# Changing a minibinder against ribosomal protein uS9

The target is bacterial small ribosomal subunit protein uS9.

Target sequence: MAPKKHDFVSAIGRRKGAIARVRMSAKPVDTLTVTVNGRDFKDYFNYFDWQNSITGPLTLTGMQNRSITALVNGGGIKAQADAMRLGISRALLLIDAELRATLKKAGYLTRDPRIKERKKPGLKRARRAPQWSKR

Starting binder: DEEREALIYLYEFYKSTLKNLAKQIEKVLKQPPSEENEKIYKILVENYIRFERKLKRVAEKLAQQ

The predicted pose of the binder on its target:
């Protein structure tokens, strides 16, 4: 019998001192499972926004049928969620390189999500935050 | 044979991916309109069309066997 192929792909995401080492099943499984540091990811990241950040690459690409484990450390909890998002995105590229355009358009392949936004001409004037002056 | 098994695998994979994308498209359409929701919708539809083409090609190859 031939040796078993690798059952998973591995990738690393980094953000503001946070590191996420992601392993993802190379073939589809019946349901999405995400484990972080030995815990279910919803228990580890207990805010809906962090959970959405982590699952975004999966839902945008339709690749929810995966088993994912991650070891995260460093940074704050939000930075760890961002690092996981990048790690998952990179793992998806190892499964299907054609997903690069999809993930890049969503901003899921950048280490720094604070992309300089070009403001479009428009009528978004509903809010003006006071500027803080340190003098 | 190995070629047919690979095509069956891809068929099931693309079919599952399209089902997932359709569900996400439905979710986005239930959200209030916004620039962000329109961007997500366009990306989802583009990806859906890409996988639909892939599924069609695999189905044609399977029918020729």

All structures and binding outcomes described here are computed predictions, not measurements.

1. Computationally, the binder carrying Q24S/E36R binds better than the starting design. On the binder's first helix, Gln24 rests against target Thr59, whereas the shorter serine hydrogen bonds to that residue's backbone. On the second helix, position 36 makes no lasting contact before or after, and Asn47 gains contact with target Thr102. The hydrogen bond is a plausible cause, though neither change is tested alone. Both carry forward.

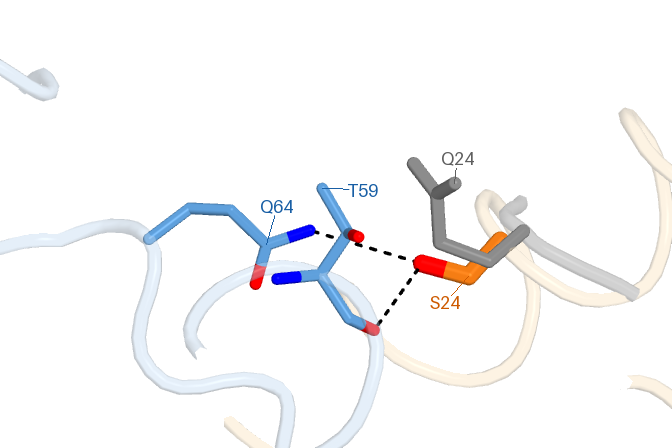
Q24S beside target Thr59 and Gln64, with the old side chain in gray, the new one in orange and target residues in blue. These views use one predicted model apiece and draw its polar contacts as dashes; only those that persist from model to model count as bonds in the text.

2. The predicted verdict on T17E/L44F/F51Y is greatly reduced binding. Binder position 17 leaves target Gly62 for Pro28 and a salt bridge with Arg66. Position 44 moves from target Leu60 to Gly62, and position 51 trades the hydrophobic Met63 and Leu99 for a hydrogen bond to Asp96. The whole binder shifts, and its Asn20 loses hold of target Gly62. The new polar contacts apparently cannot replace the original fit, and the changes are dropped.

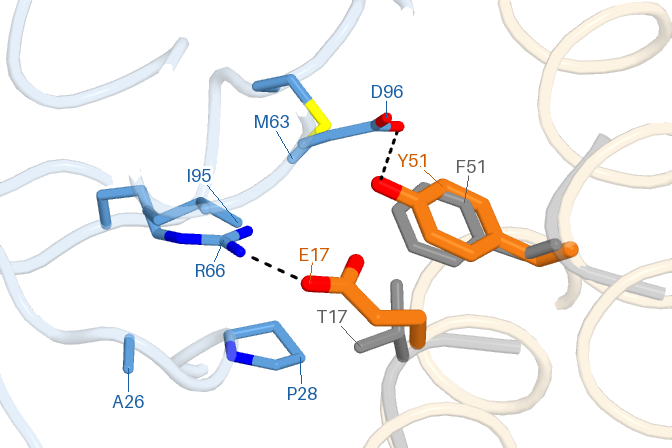
T17E and F51Y near target Pro28, Met63, Arg66 and Asp96, with the old binder laid onto the new pose.

3. The binder with L21I/K39N/R50K is a predicted match for the best design so far. Its Ile21 keeps target Thr61 but loses Gly62, and Asn39 gives up the lysine's hydrogen bond to the backbone of target Lys105. At binder position 50, a salt bridge with target Glu98 becomes a hydrogen bond to its backbone. These adjustments seem tolerated, but none is kept.

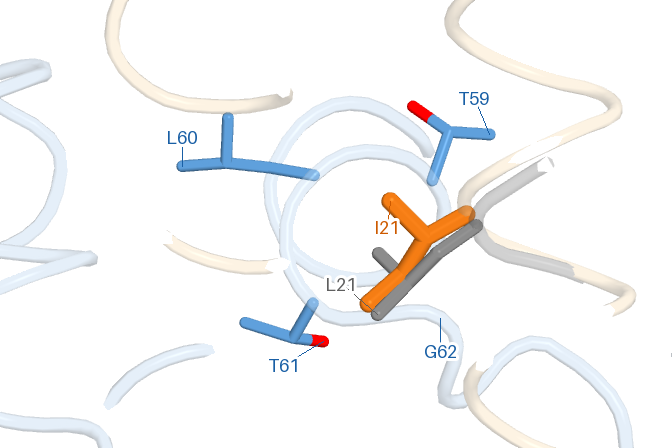
L21I beside target Thr59, Leu60, Thr61 and Gly62.

4. Given T17I, the variant is expected to roughly equal the best design so far in binding. Binder Thr17 lies against target Gly62, while isoleucine reaches Met63. A hydrophobic side chain suits methionine, but this looks like an even trade, and Thr17 stays.

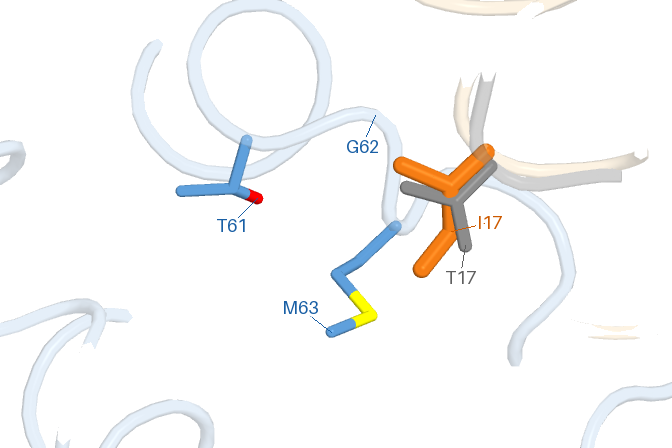
T17I beside target Thr61, Gly62 and Met63.

5. If the binder undergoes F13Q/N20T/K39Q, its complex is predicted to form far less readily. The changes remove the Phe13 ring that covers target Pro28 and Met63, the Asn20 amide that bonds to target Gly62 and Asn65, and the lysine that reaches target Lys105. The variant cannot be placed reliably, so its new contacts are unknown and the blame cannot be divided. It is discarded.

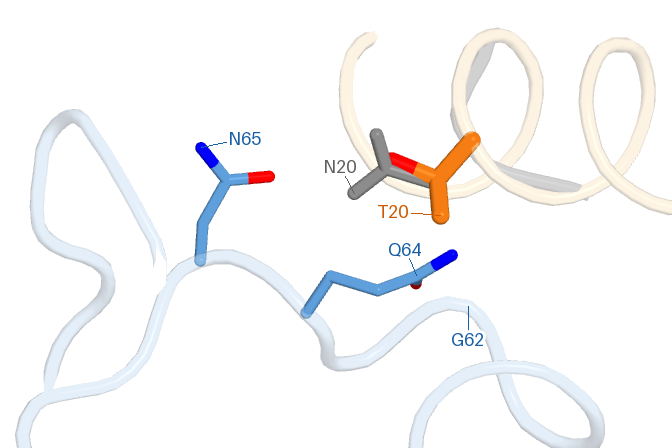
N20T near target Gly62, Gln64 and Asn65, with the variant laid onto the earlier design's pose.

6. Computationally, the binder carrying L21W binds much worse than the best design so far. Binder Leu21 sits against target Thr61 and Gly62, where a helix gives way to a loop. No dependable binding arrangement emerges with tryptophan, whose double ring is probably too bulky for such a close approach. Leu21 stays.

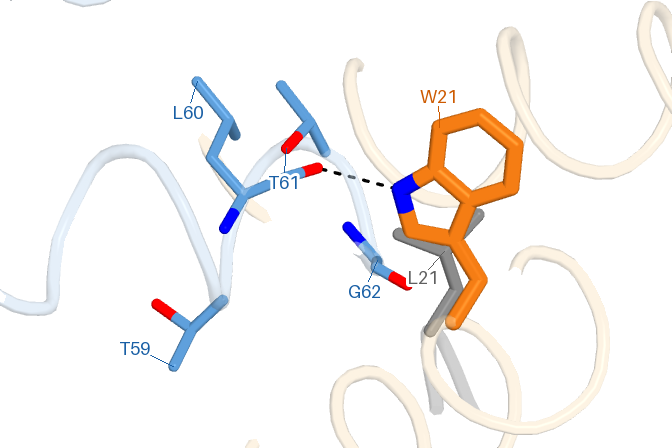
L21W with target Thr59, Leu60, Thr61 and Gly62.

7. The modelled verdict on I43M/F51M is reduced binding. Binder Met43 keeps the isoleucine's contacts with target Leu60, Lys105 and Ala106, but both it and Asn47 lose target Thr102. Binder Met51 only grazes target Asp96, where phenylalanine lay against Met63 and Leu99. Flexible methionines may fill these sites less well than a branched chain and a ring, and neither is kept.

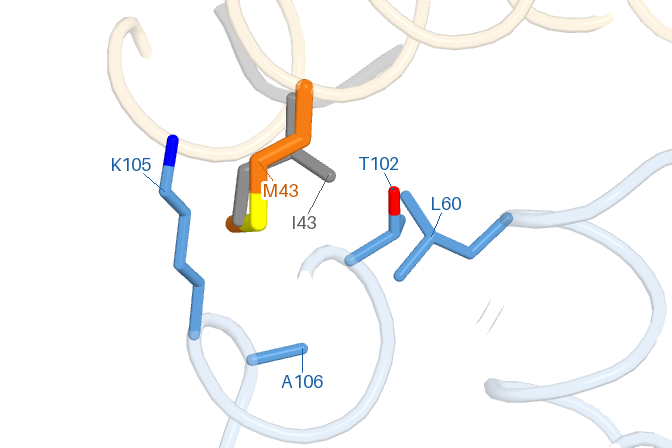
I43M among target Leu60, Thr102, Lys105 and Ala106.

8. The binder with F13L/T17E is a weaker predicted hit than the best design so far. Its Leu13 still touches target Pro28 but lacks the ring's reach to Met63. Binder Glu17 keeps target Gly62 and adds a salt bridge to Arg66, while binder Lys54 gains one to Asp96. The added charge pairs may fail to repay the lost hydrophobic contact, or glutamate may itself be costly here. Both changes are dropped.

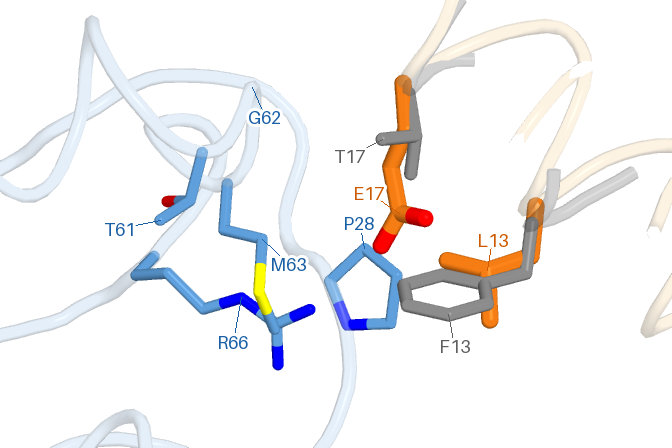
T17E and F13L near target Pro28, Gly62, Met63 and Arg66.

9. Given K39E, the variant is expected to bind about as well as the best design so far. Binder Lys39 donates a hydrogen bond to the backbone of target Lys105, while glutamate finds no stable partner. Since even a charge reversal makes little difference, that bond probably contributes little. Lys39 remains.

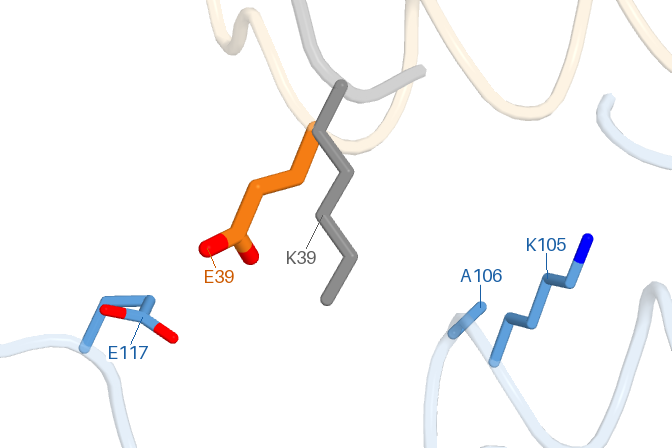
K39E with target Lys105, Ala106 and Glu117.

10. With T17I/S24Q/R50M, the complex is predicted to form less readily. Binder position 17 again moves from target Gly62 to Met63. Gln24 touches target Thr59 without the serine's hydrogen bond, and Met50 touches target Glu98 without the arginine's salt bridge. T17I alone is neutral, so suspicion falls on the other changes or on the combination. None carries forward.

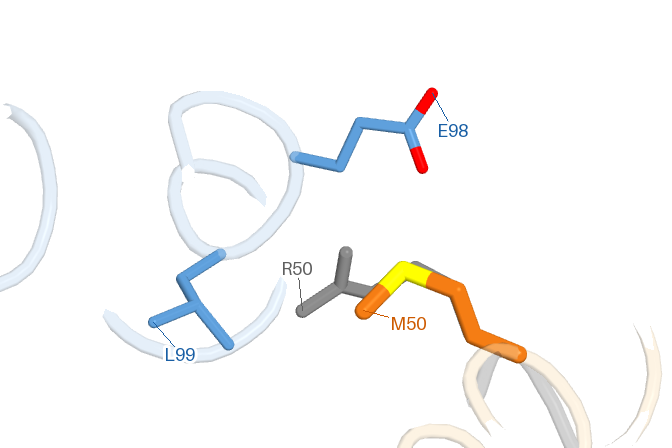
R50M near target Glu98 and Leu99, with the old binder laid onto the new pose.

11. In the computed comparison, the binder carrying S16F/N47L binds less well than the best design so far. Binder position 16 only brushes target Asn65 with either side chain. Leu47 meets target Thr61 and Leu99 but cannot make the asparagine's hydrogen bond to the Leu60 backbone, and binder positions 43 and 47 both lose target Thr102. Losing that polar anchor is the likelier cause, and the pair is set aside.

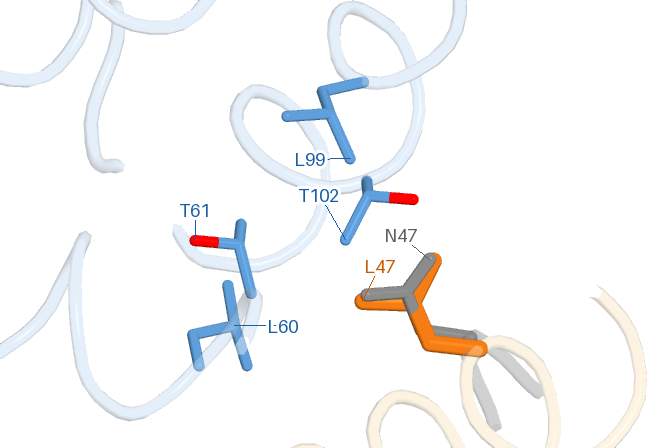
N47L among target Leu60, Thr61, Leu99 and Thr102.

12. The verdict on N20Q/L21V is a predicted drop in binding. The longer Gln20 stays against target Gly62 and Gln64 and forms a backbone hydrogen bond with Gln64, but loses the asparagine's bonds to Gly62 and Asn65. The shorter Val21 scarcely reaches target Thr61 and Gly62. Both changes preserve chemical character, which suggests that length matters here. Neither is kept.

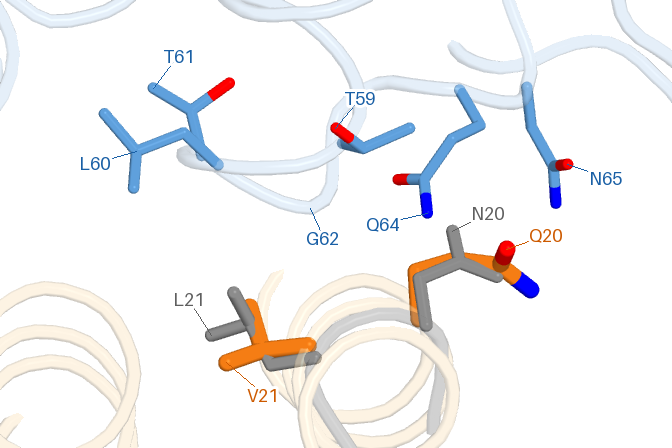
N20Q and L21V along target Thr59 to Gly62, Gln64 and Asn65.

13. The binder with L21Y is a far weaker predicted hit than the best design so far. Tyrosine keeps the leucine's contacts with target Thr61 and Gly62 and even hydrogen bonds to the Thr61 backbone. However, the binder shifts: its Asn47 loses target Leu60 and Thr102, and its Ile43 loses Ala106. As with tryptophan, the ring seems too large, and a local gain comes at the other helix's expense. Leu21 stays.

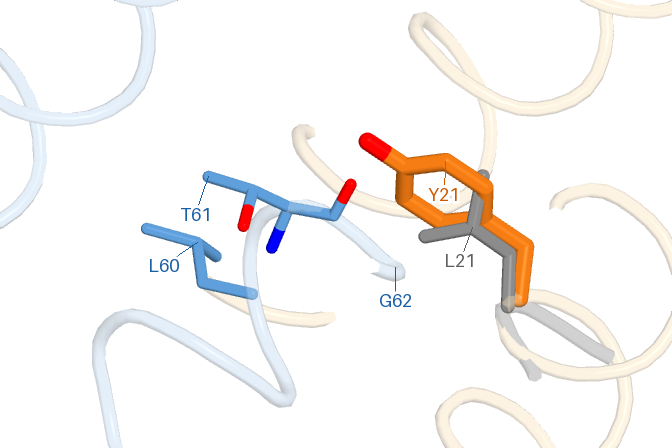
L21Y near target Leu60, Thr61 and Gly62, with the old binder laid onto the new pose.

14. Given T17I/I43L/R50M, binding is expected to stay about level with the best design so far. Binder Ile17 swaps target Gly62 for Met63, and Leu43 holds target Lys105 and Ala106 but loses Leu60 and Thr102. Binder Ile40 also leaves Leu60. Met50 gives up the salt bridge to target Glu98, while binder Lys54 gains one to Asp96. Trial 10 shares T17I and R50M, so its loss may stem from S24Q, unless I43L compensates here. The variant is not adopted.

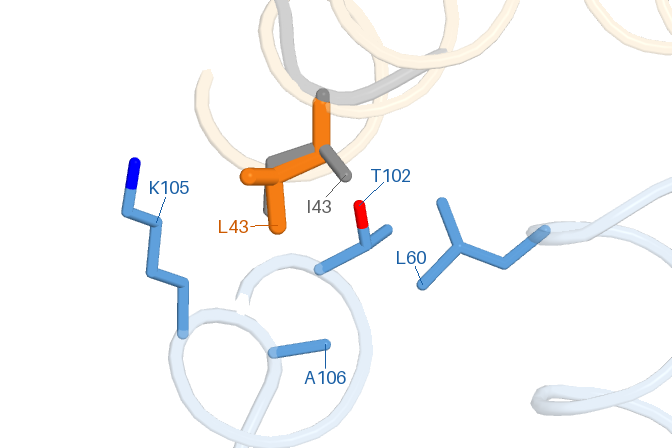
I43L with target Leu60, Thr102, Lys105 and Ala106.

15. If the binder undergoes L44F/E46K/N47A, the modelled complex forms far less readily. Beforehand, binder Leu44 rests on target Leu60, Asn47 bonds to that residue's backbone, and Glu46 pairs with target Lys105. The changes add bulk, remove a hydrogen-bonding group and bring like charges together. Any of these could hurt, but there is no trustworthy placement to show which. All are discarded.

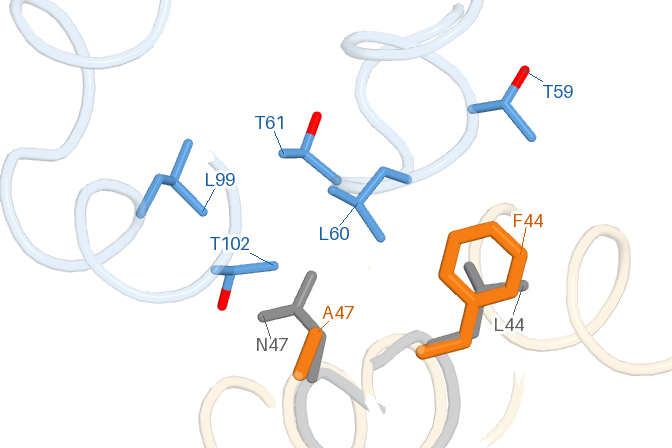
N47A and L44F with target Thr59, Leu60, Thr61, Leu99 and Thr102.

16. The computed verdict on N20D/F51M is sharply reduced binding. Binder Asp20 still lies against target Gly62 and Gln64, but the hydrogen bonds to Gly62 and Asn65 vanish. Aspartate has the shape of asparagine without its hydrogen-donating amide. Binder Met51 again abandons target Met63 and Leu99. The fall is steeper than in trial 7, which also includes F51M, suggesting that the amide matters. Neither change is kept.

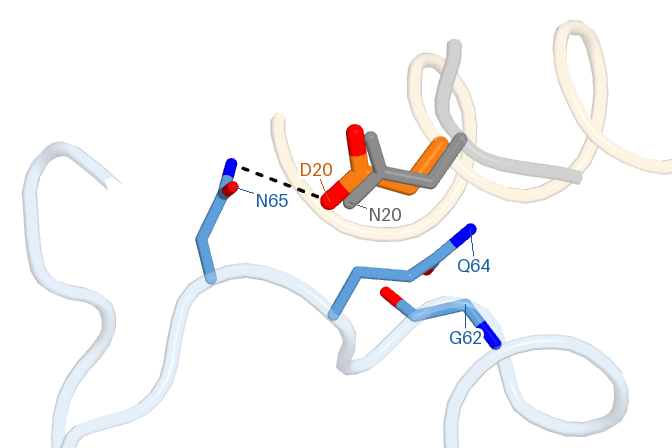
N20D beside target Gly62, Gln64 and Asn65.

17. The binder with A6Y is a stronger predicted hit than the best design so far. Ala6, early in the binder's first helix, has no lasting contact, whereas tyrosine reaches Met1 and Ala2 at the target's N terminus. Binder Tyr9 also gains target Ala2 and Pro3, and Ser16 hydrogen bonds to target Asn65. The large ring appears to extend the interface without disturbing its centre. A6Y carries forward.

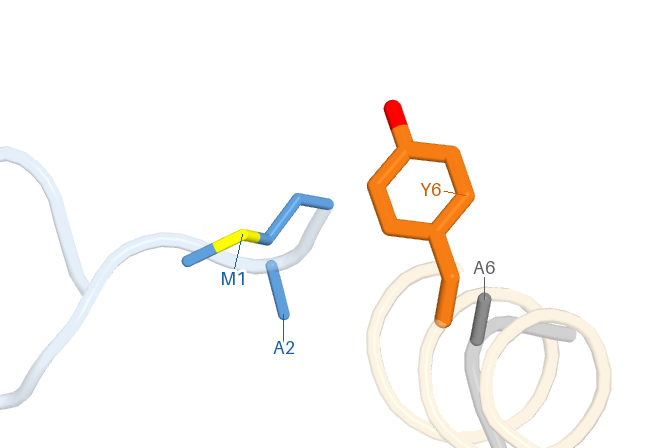
A6Y beside target Met1 and Ala2.

18. Given E35P/R50M, the variant is expected to surpass the best design so far in binding. In that design, binder Arg50 only skims target Glu98 and Leu99, while Met50 settles against Glu98. Binder Pro35 has no steady contact, but its neighbour Arg36 now bonds to the backbone of target Ala106. Binder Ser24 gains a hydrogen bond to target Gln64 and Lys54 a salt bridge to target Asp96, though Ser16 loses its bond. Earlier combinations with R50M bring no gain, so proline may help by shaping the start of the second helix, but it is not tested alone. Both changes carry forward.

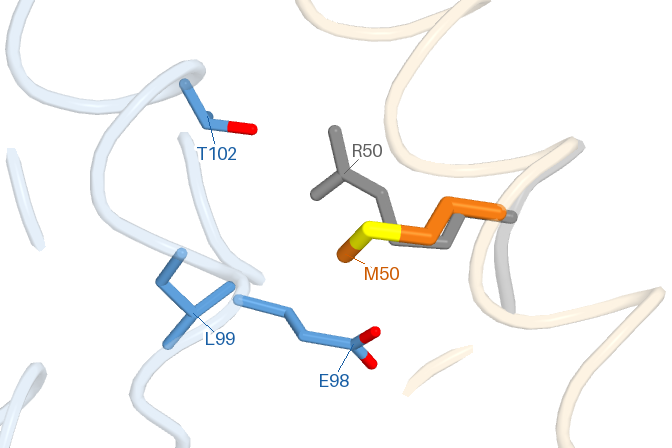
R50M with target Glu98, Leu99 and Thr102.

19. With S16M/E38I/I43L, the complex is predicted to form more readily. Binder Ser16 hardly reaches target Asn65, whereas the longer methionine lies against both Asn65 and Pro28. Binder position 38 has no steady contact either way, and Leu43 keeps target Thr102, Lys105 and Ala106 but releases Leu60. Binder Arg36 gains a hydrogen bond to target Tyr108, while Tyr9 and Ile40 lose target Lys27 and Leu60, respectively. Met16 offers the most visible explanation, though its effect is not isolated. All three changes are kept.

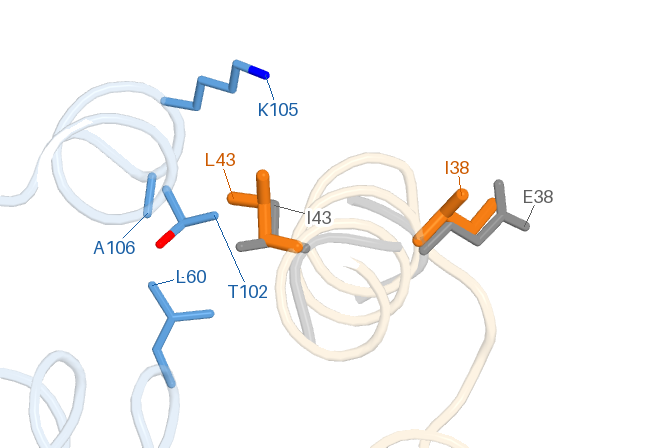
I43L and E38I with target Leu60, Thr102, Lys105 and Ala106.

The best design overall comes from trial 19. It carries A6Y/S16M/Q24S/E35P/E36R/E38I/I43L/R50M, has a confidently modelled interface, and is predicted to bind far better than the starting design.

Final binder: DEEREYLIYLYEFYKMTLKNLAKSIEKVLKQPPSPRNIKIYKLLVENYIMFERKLKRVAEKLAQQ

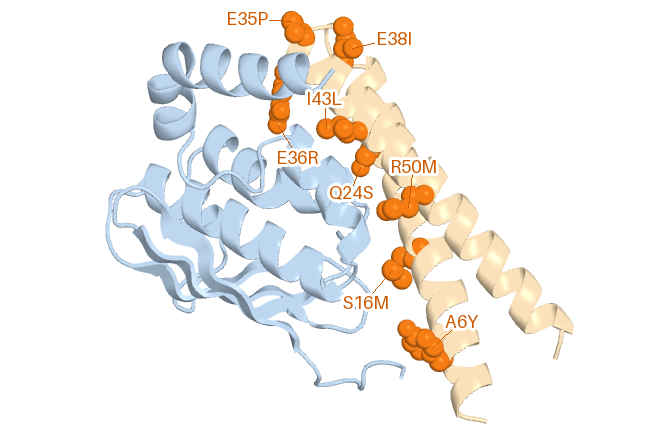
The final complex, with the target in pale blue, the binder in pale orange and the side chains that differ from the start as orange spheres.

For this target, the predictions favor a binder that fits closely along the target stretch from Thr59 to Asn65. Short polar side chains suit its backbone: binder Asn20 bonds to target Gly62, Ser24 to Thr59, and Asn47 to Leu60. Around them, the favored binder has leucines at 21 and 44, against target Thr61 and Leu60, and phenylalanines at 13 and 51, covering target Pro28, Met63 and Leu99. Much of this evidence comes from grouped changes, but the limit on large rings at position 21 rests on single ones.

At the edges, the predictions favor added reach. The clearest case is binder Tyr6 against the target's N terminus, while Met16, Arg36 and Met50 each arrive in a favorable combination. Binder position 43 accepts isoleucine or leucine against the target helix bearing Lys105 and Ala106, and binder Glu46 and Lys54 complement nearby target charges. Position 17 tolerates threonine or isoleucine, and position 39 even a reversed charge.

The predictions disfavor tryptophan or tyrosine at binder position 21, along with combinations that replace Asn20, Asn47, Phe13 or Phe51, or that put glutamate at 17 or phenylalanine at 44. A new salt bridge or hydrogen bond is not expected to pay off when it comes at the cost of the central fit.